The target is a tail terminator, a type of protein that caps the growing tail of a bacteriophage.

Target sequence: MKPPDLHTLVAHHLAELLGVPVVSTRPEGDKVPPKFVRIISTGGAGRYGRVFQGIQLTISSYAGSAATARDLAMQVDEAMNGLPVSALPVSKVTGNTPSDDPDPDTQQARHTATYQLTTIIR

Starting nanobody: QVQLVETGGGLVQPGGSLRLSCTASGFTDSYSVDNWVRQAPGKGLEWLSGISSSGRNTYYVDSVKGRFTISRDNAKNTLYLQMNSLQPDDTAVYFCARLVYSSGYYDYGFFYWGQGTQVTVSS

Co-folded model of the target and the binder:
Amino acid sequence: MKPPDLHTLVAHHLAELLGVPVVSTRPEGDKVPPKFVRIISTGGAGRYGRVFQGIQLTISSYAGSAATARDLAMQVDEAMNGLPVSALPVSKVTGNTPSDDPDPDTQQARHTATYQLTTIIR
Amino acid sequence: QVQLVETGGGLVQPGGSLRLSCTASGFTDSYSVDNWVRQAPGKGLEWLSGISSSGRNTYYVDSVKGRFTISRDNAKNTLYLQMNSLQPDDTAVYFCARLVYSSGYYDYGFFYWGQGTQVTVSS
Repeated sequence: MKPPDLHTLVAHHLAELLGVPVVSTRPEGDKVPPKFVRIISTGGAGRYGRVFQGIQLTISSYAGSAATARDLAMQVDEAMNGLPVSALPVSKVTGNTPSDDPDPDTQQARHTATYQLTTIIR
Repeated sequence: QVQLVETGGGLVQPGGSLRLSCTASGFTDSYSVDNWVRQAPGKGLEWLSGISSSGRNTYYVDSVKGRFTISRDNAKNTLYLQMNSLQPDDTAVYFCARLVYSSGYYDYGFFYWGQGTQVTVSS
């Protein structure tokens, strides 16, 4: 039995809750939205077939300034900590406080946090 | 052959109103986040408003909050922007932009864009 693709489920949940684009790959070119969230799966220790599985997501919030990126990141943080009471198969979330993390390639303002999620597999 | 087509632009006097529409066709995905974005002459893109797939959650930048209202009618595959109290600073090409979500992890952050509709606010 294959576990749900939690990365995509979280992306859809955040996009629905916040009303901003949530992407896996940073948009490029001239038509980049000024505000968006990026999710990267960065690990986890879970194994297929156990009752619980841990995954790690790194989430970056992009906006036009450090202040607005921080505000978006705090909304993401609230939404992430709400996952255990959501319809998603997440029983626990832990993470660090979002921190200032300007994108080194594009110089876009962003704030980043890393979250460990525990899923229930059946 | 996905397509987004904006309509409803035009010339209006300061203080006037316009309603923009964006009709989507060819999309087979169930979920999207839709946005209105504008570009004034010689300026970069300004993201104005977004709306969640269900239509329940919306966002506005401060410069249009209270004057503009985003909405969507999923049965008609149409996104709307009601613009009231228009001022010369609102003169721009207005685009709709759609990010669709599909199952899988390789959503690459690609937006679909319409061709834009010109809104001109002048006496």

The site takes in a target helix from His7 to Leu18, the loop from Gly19 to Thr25, and a further loop stretch from Asp30 to Lys35. Numbering runs sequentially along each chain and follows no antibody scheme. Substitutions are always in the nanobody, and the residues they are said to touch belong to the target. Each mutant is compared with its parent, the best design so far, which is replaced only by a mutant that ranks higher. Every structure and every verdict on binding is computed, not measured.

## Two CDR3 hydroxyls

Tyr101 lies against target Ala11, Ala15 and Val22 and hydrogen-bonds to the Val22 backbone, while Tyr108 grazes Ser24 and Thr25. What does Y101F+Y108F do?

The mutant ranks lower. Phe108 gains contacts from His7 across to Ser24, but Phe101 touches only Ala11 and His12. Losing the bond to Val22 may outweigh the gain.

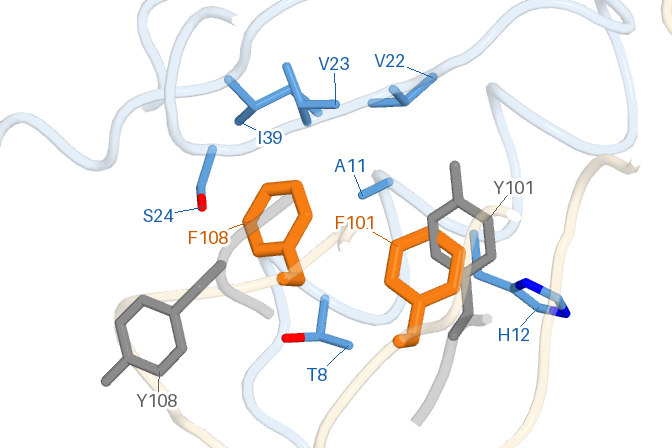
Y101F+Y108F near target Ala11, His12 and Val22, with old side chains gray, new ones orange and target residues blue. The close-ups each come from a single predicted structure, whose polar contacts are dashed; the text counts only contacts that most of the models share.

## Positions 57 and 59

In CDR2, Asn57 bonds to the target's Glu16 backbone and Tyr59 rests on Lys35. How does N57L+Y59Q fare?

It ranks far worse, and no reliable pose emerges. Leucine cannot form a side-chain hydrogen bond and glutamine lacks a ring, so either could be responsible.

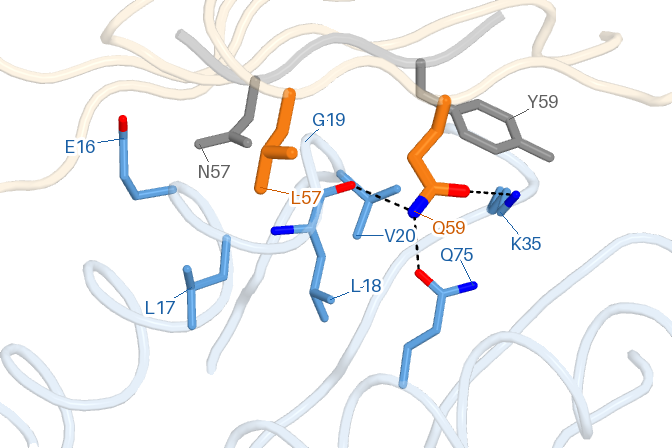
N57L+Y59Q with target Glu16, Leu17 and Lys35.

## Positions 50 and 105

Gly50 only brushes target Gly19, as Tyr105 does Thr8. What comes of G50S+Y105T?

Predicted affinity increases, and this mutant becomes the parent. Ser50 sits lightly beside Gly19 to Pro21, Thr105 has no lasting contact, and nanobody Tyr59 now reaches Val20. These small changes do not clearly explain the gain.

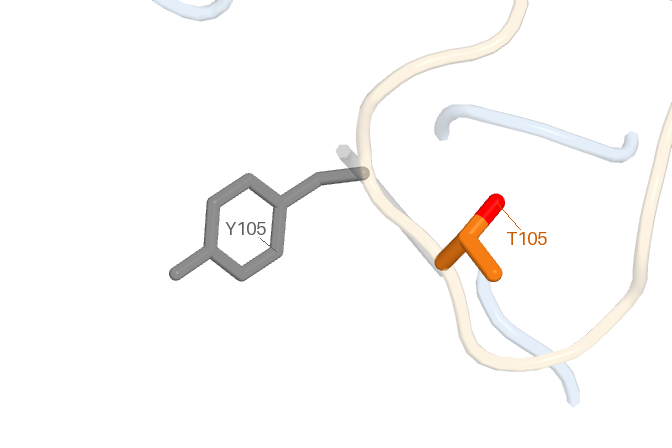
Y105T, with no target residue close enough to draw.

## Hydrophobic groups in CDR2 and CDR3

Ser53 and Asn57 bond to target Glu16, Ser102 skims Thr8, and Tyr108 now lies on Val23 and Ser24. Where does S53L+N57Y+S102Y+Y108F rank?

Far lower. Phe108 again spreads its contacts, but Tyr57 rests on Glu16 and Leu17 without the old hydrogen bond, and nanobody Val33 and Tyr59 leave Pro21 and Val20. Extra CDR2 bulk may disturb the fit.

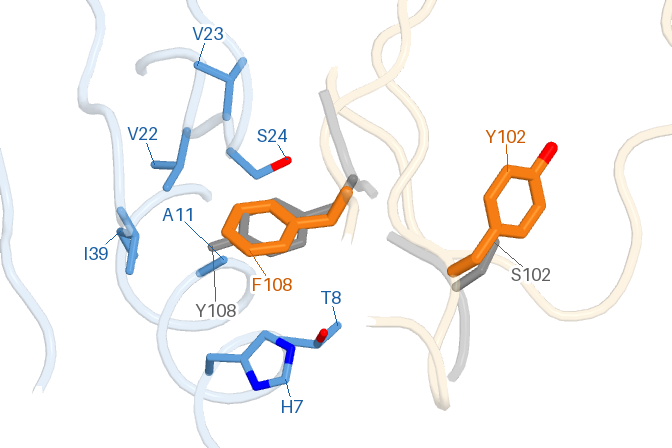
Y108F and S102Y with target Thr8, Ala11 and Val22 to Ser24.

## An arginine in CDR2

Ser54 hydrogen-bonds to target Glu16, and Thr58 hardly reaches Gly19. What happens with S54R+T58Y?

The modelled interaction gets weaker. Arg54 keeps the backbone bond and leans on Glu16 without forming a salt bridge, while Tyr58 stays peripheral. The missing serine hydroxyl is a plausible cause.

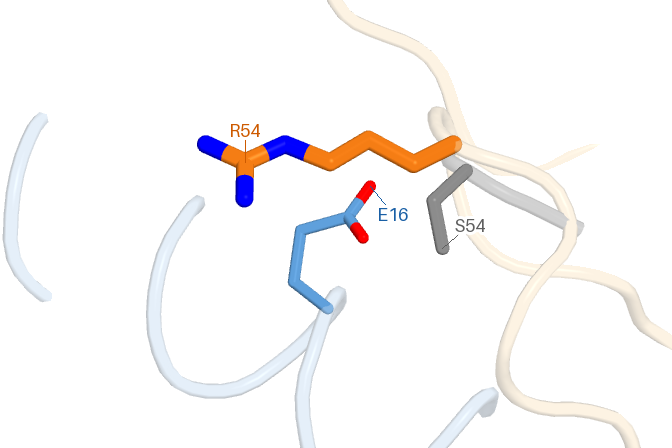
S54R beside target Glu16.

## Two smaller residues and two reversions

Tyr31 touches target His12 and Leu99 touches Pro21, while Ser50 and Thr105 make little or no contact. How does Y31L+S50G+L99V+T105Y compare?

It ranks worse. Leu31 and Val99 keep those partners, but nanobody Val33 loses Pro21, and framework contacts with Asp30 and Lys31 thin out. Undoing the earlier favorable pair may contribute.

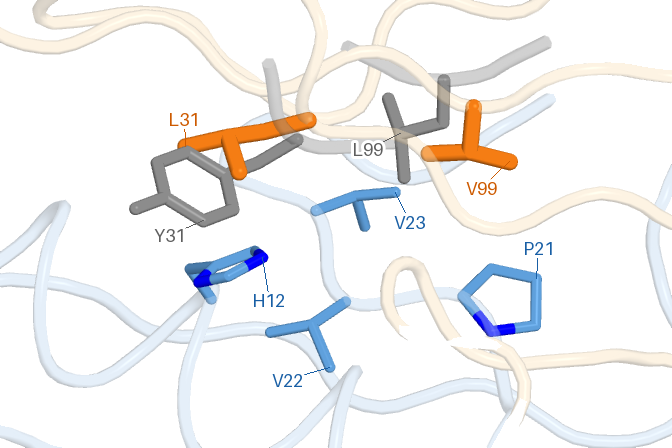
L99V and Y31L with target His12 and Pro21 to Val23.

## Larger residues in every CDR

Val33 meets target Ala15, Val20 and Pro21, Ser52 and Ser53 bond to Glu16, and Tyr108 covers Val23 and Ser24. What follows from V33L+S52R+S53Q+Y108W?

Predicted affinity decreases sharply, with no dependable placement of the nanobody. Crowding is possible, since every side chain grows.

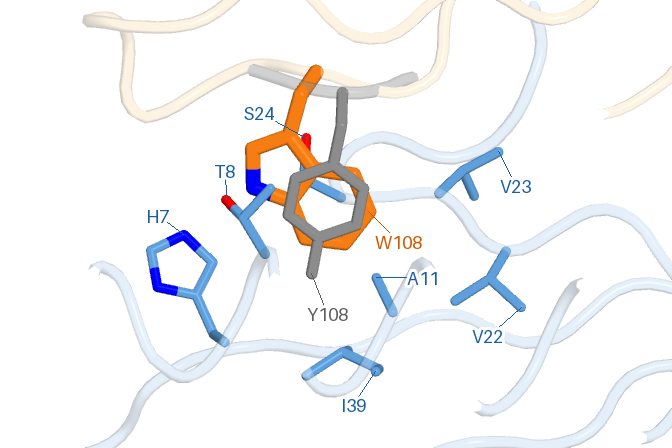
Y108W with target His7, Ala11 and Val22 to Ser24.

## Positions 31, 50, 52 and 99

Tyr31 rests on target His12, Ser50 grazes Gly19 to Pro21, Ser52 bonds to Glu16, and Leu99 touches Pro21. What does Y31R+S50P+S52V+L99W bring?

The mutant ranks higher and becomes the parent. The pose shifts: Trp99 spans Ala15, Pro21 and Val22, Val52 lies against Glu16, and nanobody Arg56 now bonds to the Glu16 and Leu17 backbone. Arg31 and Pro50 make only glancing contact. The broad indole may help by bridging helix and loop, though no substitution is tested alone.

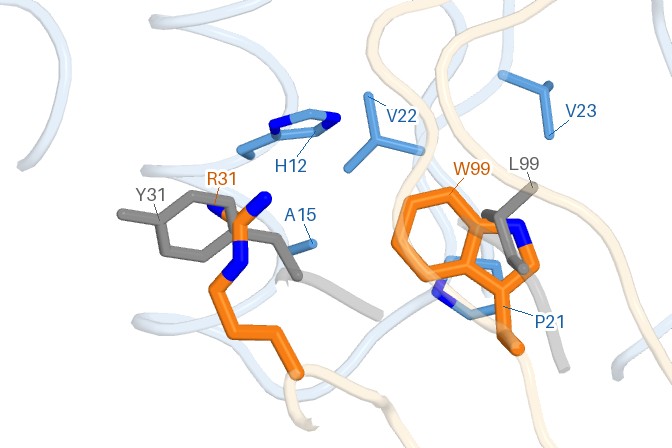
L99W and Y31R with target His12, Ala15, Pro21 and Val22.

## Rearranging charges

Arg56 holds the target backbone, Ser102 bonds to His12, Ser103 touches Pro4, and Asp107 bonds to Ser24 and Thr25. How does R56K+S102R+S103T+D107S fare?

The modelled interaction gets much weaker. Lys56 bonds only to Leu17, Arg102 and Thr103 have no stable partners, and Ser107 merely brushes Thr8. The lost hydrogen bonds probably account for much of this.

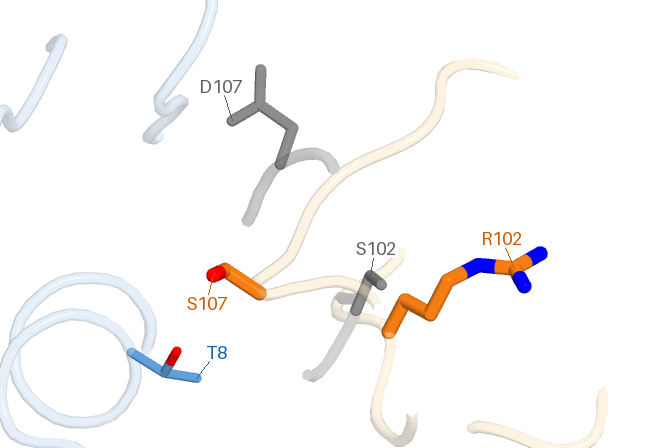
D107S and S102R with target Thr8.

## CDR2 and position 109

Ser53 and Ser54 skim target Glu16, Arg56 bonds to Glu16 and Leu17, and Gly109 just reaches Val22. What about S53N+S54G+R56L+G109T?

This mutant ranks far lower and yields no trustworthy pose. Removing the arginine's hydrogen-bond donors is one possible reason.

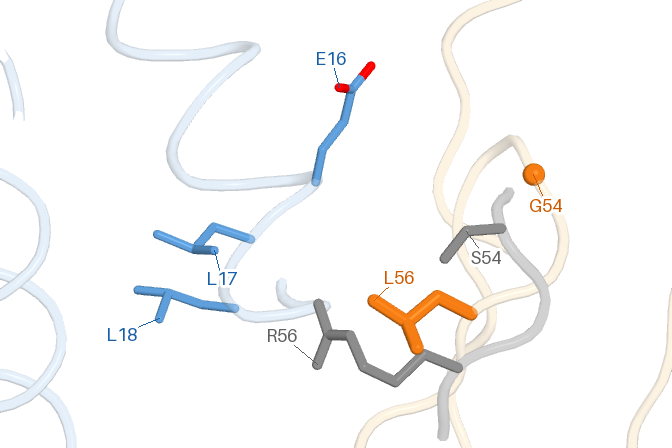
R56L and S54G with target Glu16, Leu17 and Leu18.

## Positions 56 and 111

With Arg56 on the end of the target helix and Phe111 against Pro21 and Pro33, what does R56L+F111I do?

Predicted affinity decreases greatly. Leu56 only grazes Glu16, Leu17 and Gly19, and Ile111 makes no consistent contact. Both losses may matter, since arginine suits exposed carbonyls and aromatic rings stack well on proline.

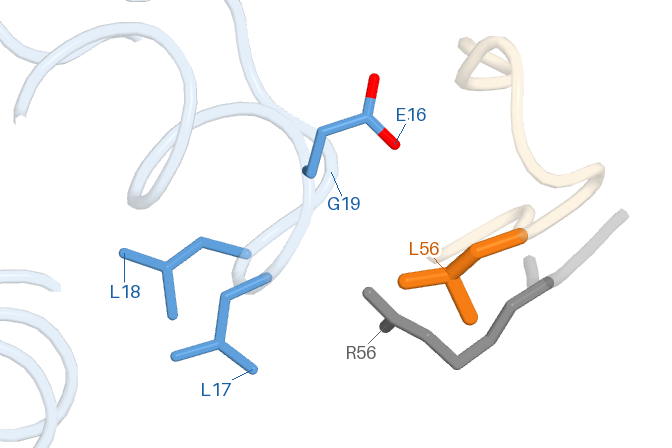
R56L beside target Glu16 to Gly19.

## Three tyrosines and a threonine

Tyr101 now lies on target His12 and Ala15 and bonds to Glu16. Tyr108 bridges helix and loop and bonds to the Ile39 backbone, while Thr58 and Tyr106 hardly touch the target. Where does T58N+Y101W+Y106Q+Y108L land?

It ranks lower. Asn58 gains a bond to the Leu18 backbone and Gln106 stays marginal, but Trp101 no longer bonds to Glu16, and Leu108 loses Ser24 and Ile39. The hydroxyls at 101 and 108 seem useful.

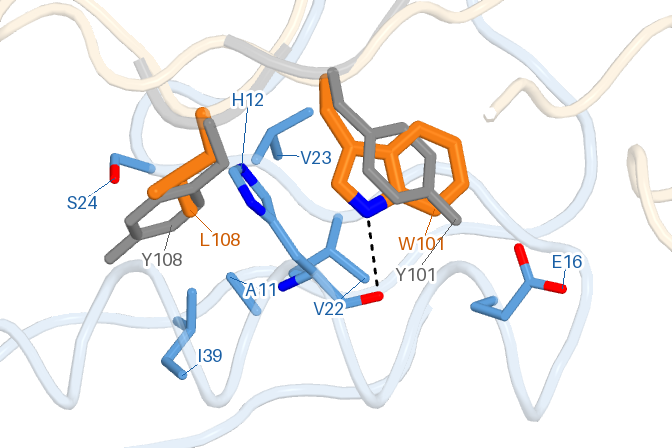
Y108L and Y101W with target His12, Glu16, Ser24 and Ile39.

## Positions 33, 53, 99 and 101

Val33, Trp99 and Tyr101 all touch target Ala15, and Ser53 brushes Glu16. What is the effect of V33N+S53G+W99V+Y101L?

The mutant ranks far worse. Asn33 and Gly53 bond to Val20 and Glu16 respectively, but Val99 reaches only Val23, and Leu101 meets His12 and Val22 with no bond to Glu16. Dismantling the cluster around Ala15 is probably costly.

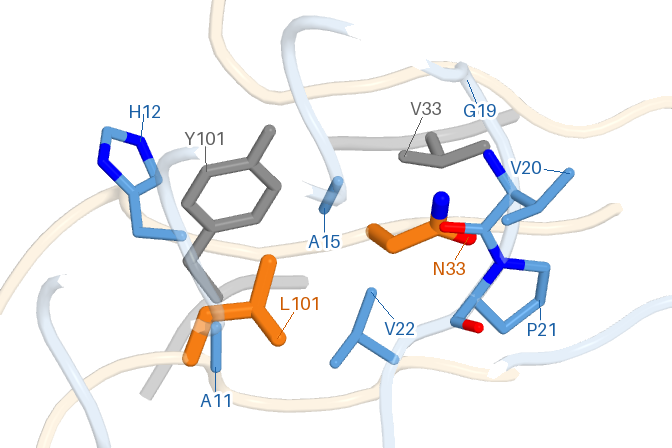
Y101L and V33N with target His12, Ala15 and Val20.

## Exchanging aromatic rings

Tyr59 leans on target Lys35, and Tyr101 bonds to the side chain and backbone of Glu16. How does Y59F+Y101W compare?

The modelled interaction becomes far weaker. Phe59 keeps Lys35, but the pose shifts, Trp101 bonds to the Val22 backbone instead, and nanobody Trp99 loses Ala15 and Val22. Position 101 looks the likelier cause.

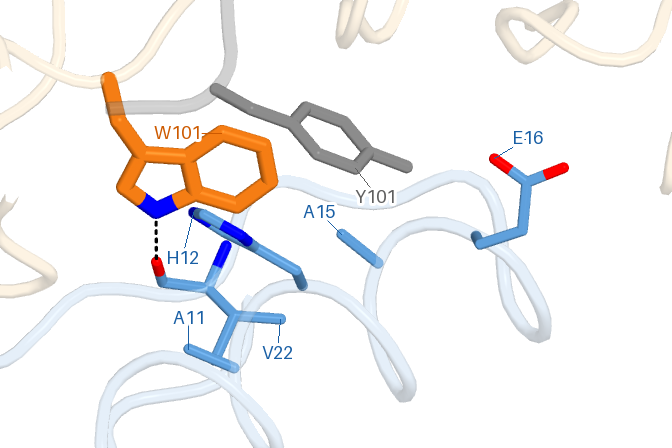
Y101W with target His12, Ala15, Glu16 and Val22.

## Short CDR3 side chains

Ser103 touches target Pro4, while Asp107 lies on Val23 and bonds to Ser24 and Thr25. What does S103G+D107T do?

Predicted affinity decreases. Gly103 skims Thr8 and His12, and Thr107 scarcely meets Ser24. A carboxylate probably suits this loop's backbone amides and serine hydroxyl better than threonine does.

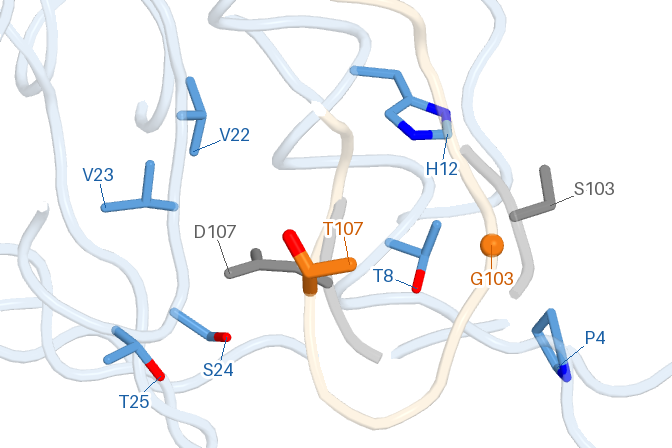
S103G+D107T with target Pro4, Ser24 and Thr25.

## Revisiting positions 31 and 99

Arg31 and Ser53 graze the target helix, Val33 covers Ala15, Gly19 and Val20, and Trp99 spans helix and loop. How does R31Y+V33H+S53G+W99L rank?

Much lower. Tyr31 stays marginal, and although His33 bonds to Gly19 and Gly53 to Glu16, Leu99 retains only Pro21. Nanobody Tyr101 also loses its bonds to Glu16, suggesting that its neighbors help position it.

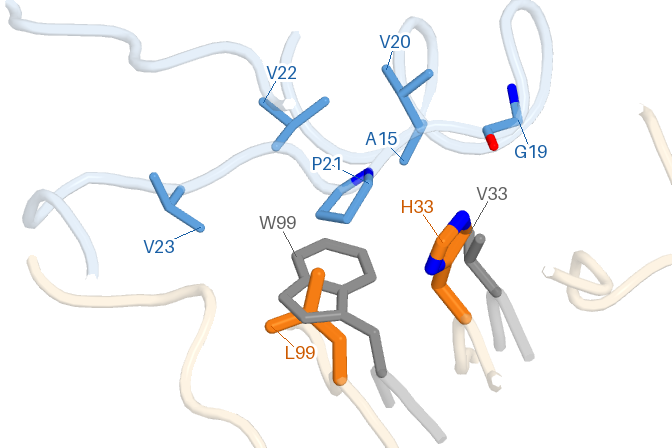
V33H and W99L with target Ala15 and Gly19 to Val23.

## Leucines in CDR3

Tyr101 and Tyr108 line the target helix, Ser103 meets Pro4, and Thr58 brushes Leu18 and Gly19. What results from T58K+Y101L+S103L+Y108L?

The mutant ranks far worse, with a pose too uncertain to read. Leucine presumably replaces neither the flat rings nor the hydroxyls of the tyrosines.

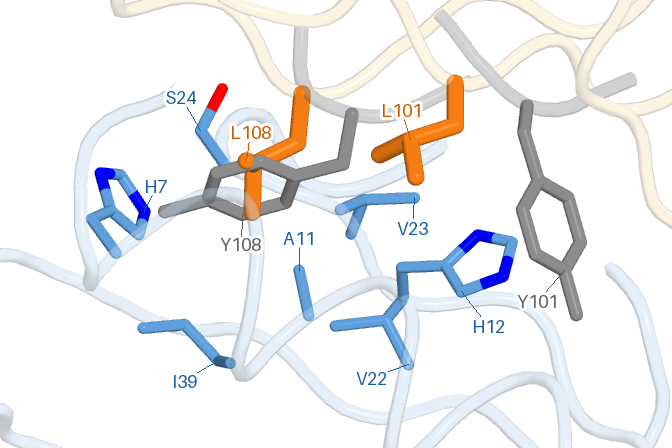
Y108L and Y101L with target Ala11, His12, Val22 and Ile39.

## Flexible side chains

Val33 sits on target Ala15, Gly19 and Val20, and Tyr59 on Lys35, while Tyr101 bonds to Glu16 and Tyr108 to Ile39. What happens with V33M+Y59Q+Y101Q+Y108L?

Predicted affinity decreases steeply. Met33 trades Ala15 for Pro21, Gln59 hardly reaches Lys35, Gln101 bonds to His12 instead of Glu16, and Leu108 loses His7 and Ile39. The loss of aromatic surface is a likely reason.

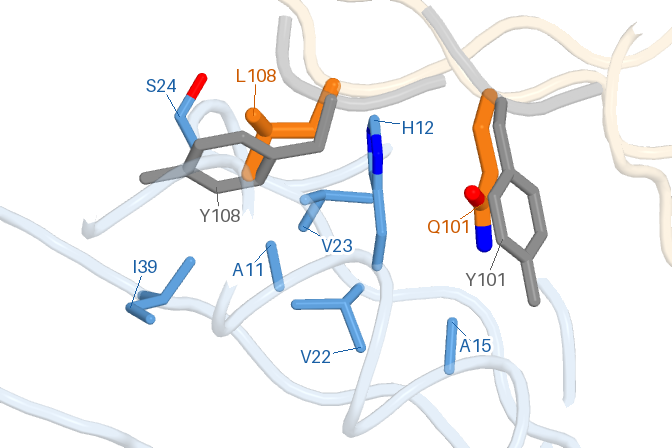
Y108L and Y101Q with target His12, Ala15, Val22 and Ile39.

## What the target wants

The best design combines G50S+Y105T with the later Y31R+S50P+S52V+L99W. It ranks far higher than the starting nanobody, and its interface is predicted with confidence.

Final nanobody: QVQLVETGGGLVQPGGSLRLSCTASGFTDSRSVDNWVRQAPGKGLEWLSPIVSSGRNTYYVDSVKGRFTISRDNAKNTLYLQMNSLQPDDTAVYFCARWVYSSGTYDYGFFYWGQGTQVTVSS

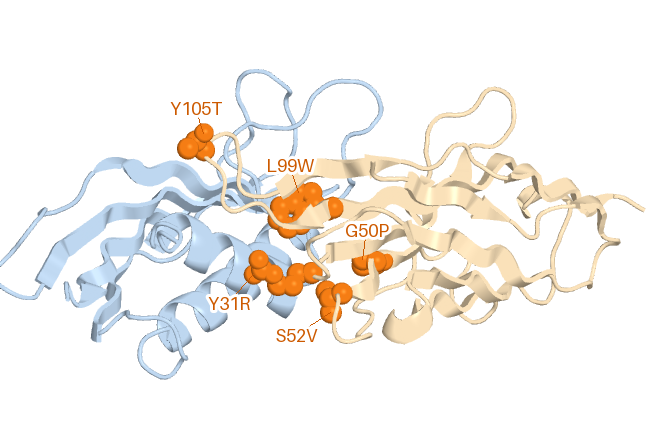
The final complex, with the target pale blue, the nanobody pale orange and side chains that differ from the start as orange spheres.

The predictions favor a hydrophobic cluster around target Ala15 and the adjoining loop: compact valine at nanobody position 33, tryptophan at 99, and tyrosine at 101, which also bonds to Glu16. They favor polar groups that reach the target's backbone, with Arg56 at Glu16 and Leu17, Asp107 at Ser24 and Thr25, and Tyr108 at Ile39, its ring lying between helix and loop. Nanobody Phe111 covers Pro21 and Pro33, while Tyr59 and framework Leu45, Trp47 and Trp113 line the target from Lys31 to Lys35.

The predictions disfavor mutants that replace Arg56, Tyr101 or Asp107, trade the central aromatics for smaller or more flexible residues, or add bulk at positions 53, 54 and 57. Because every mutant carries several substitutions, these preferences are inferred from combinations, and a newly gained contact should always be weighed against those lost elsewhere.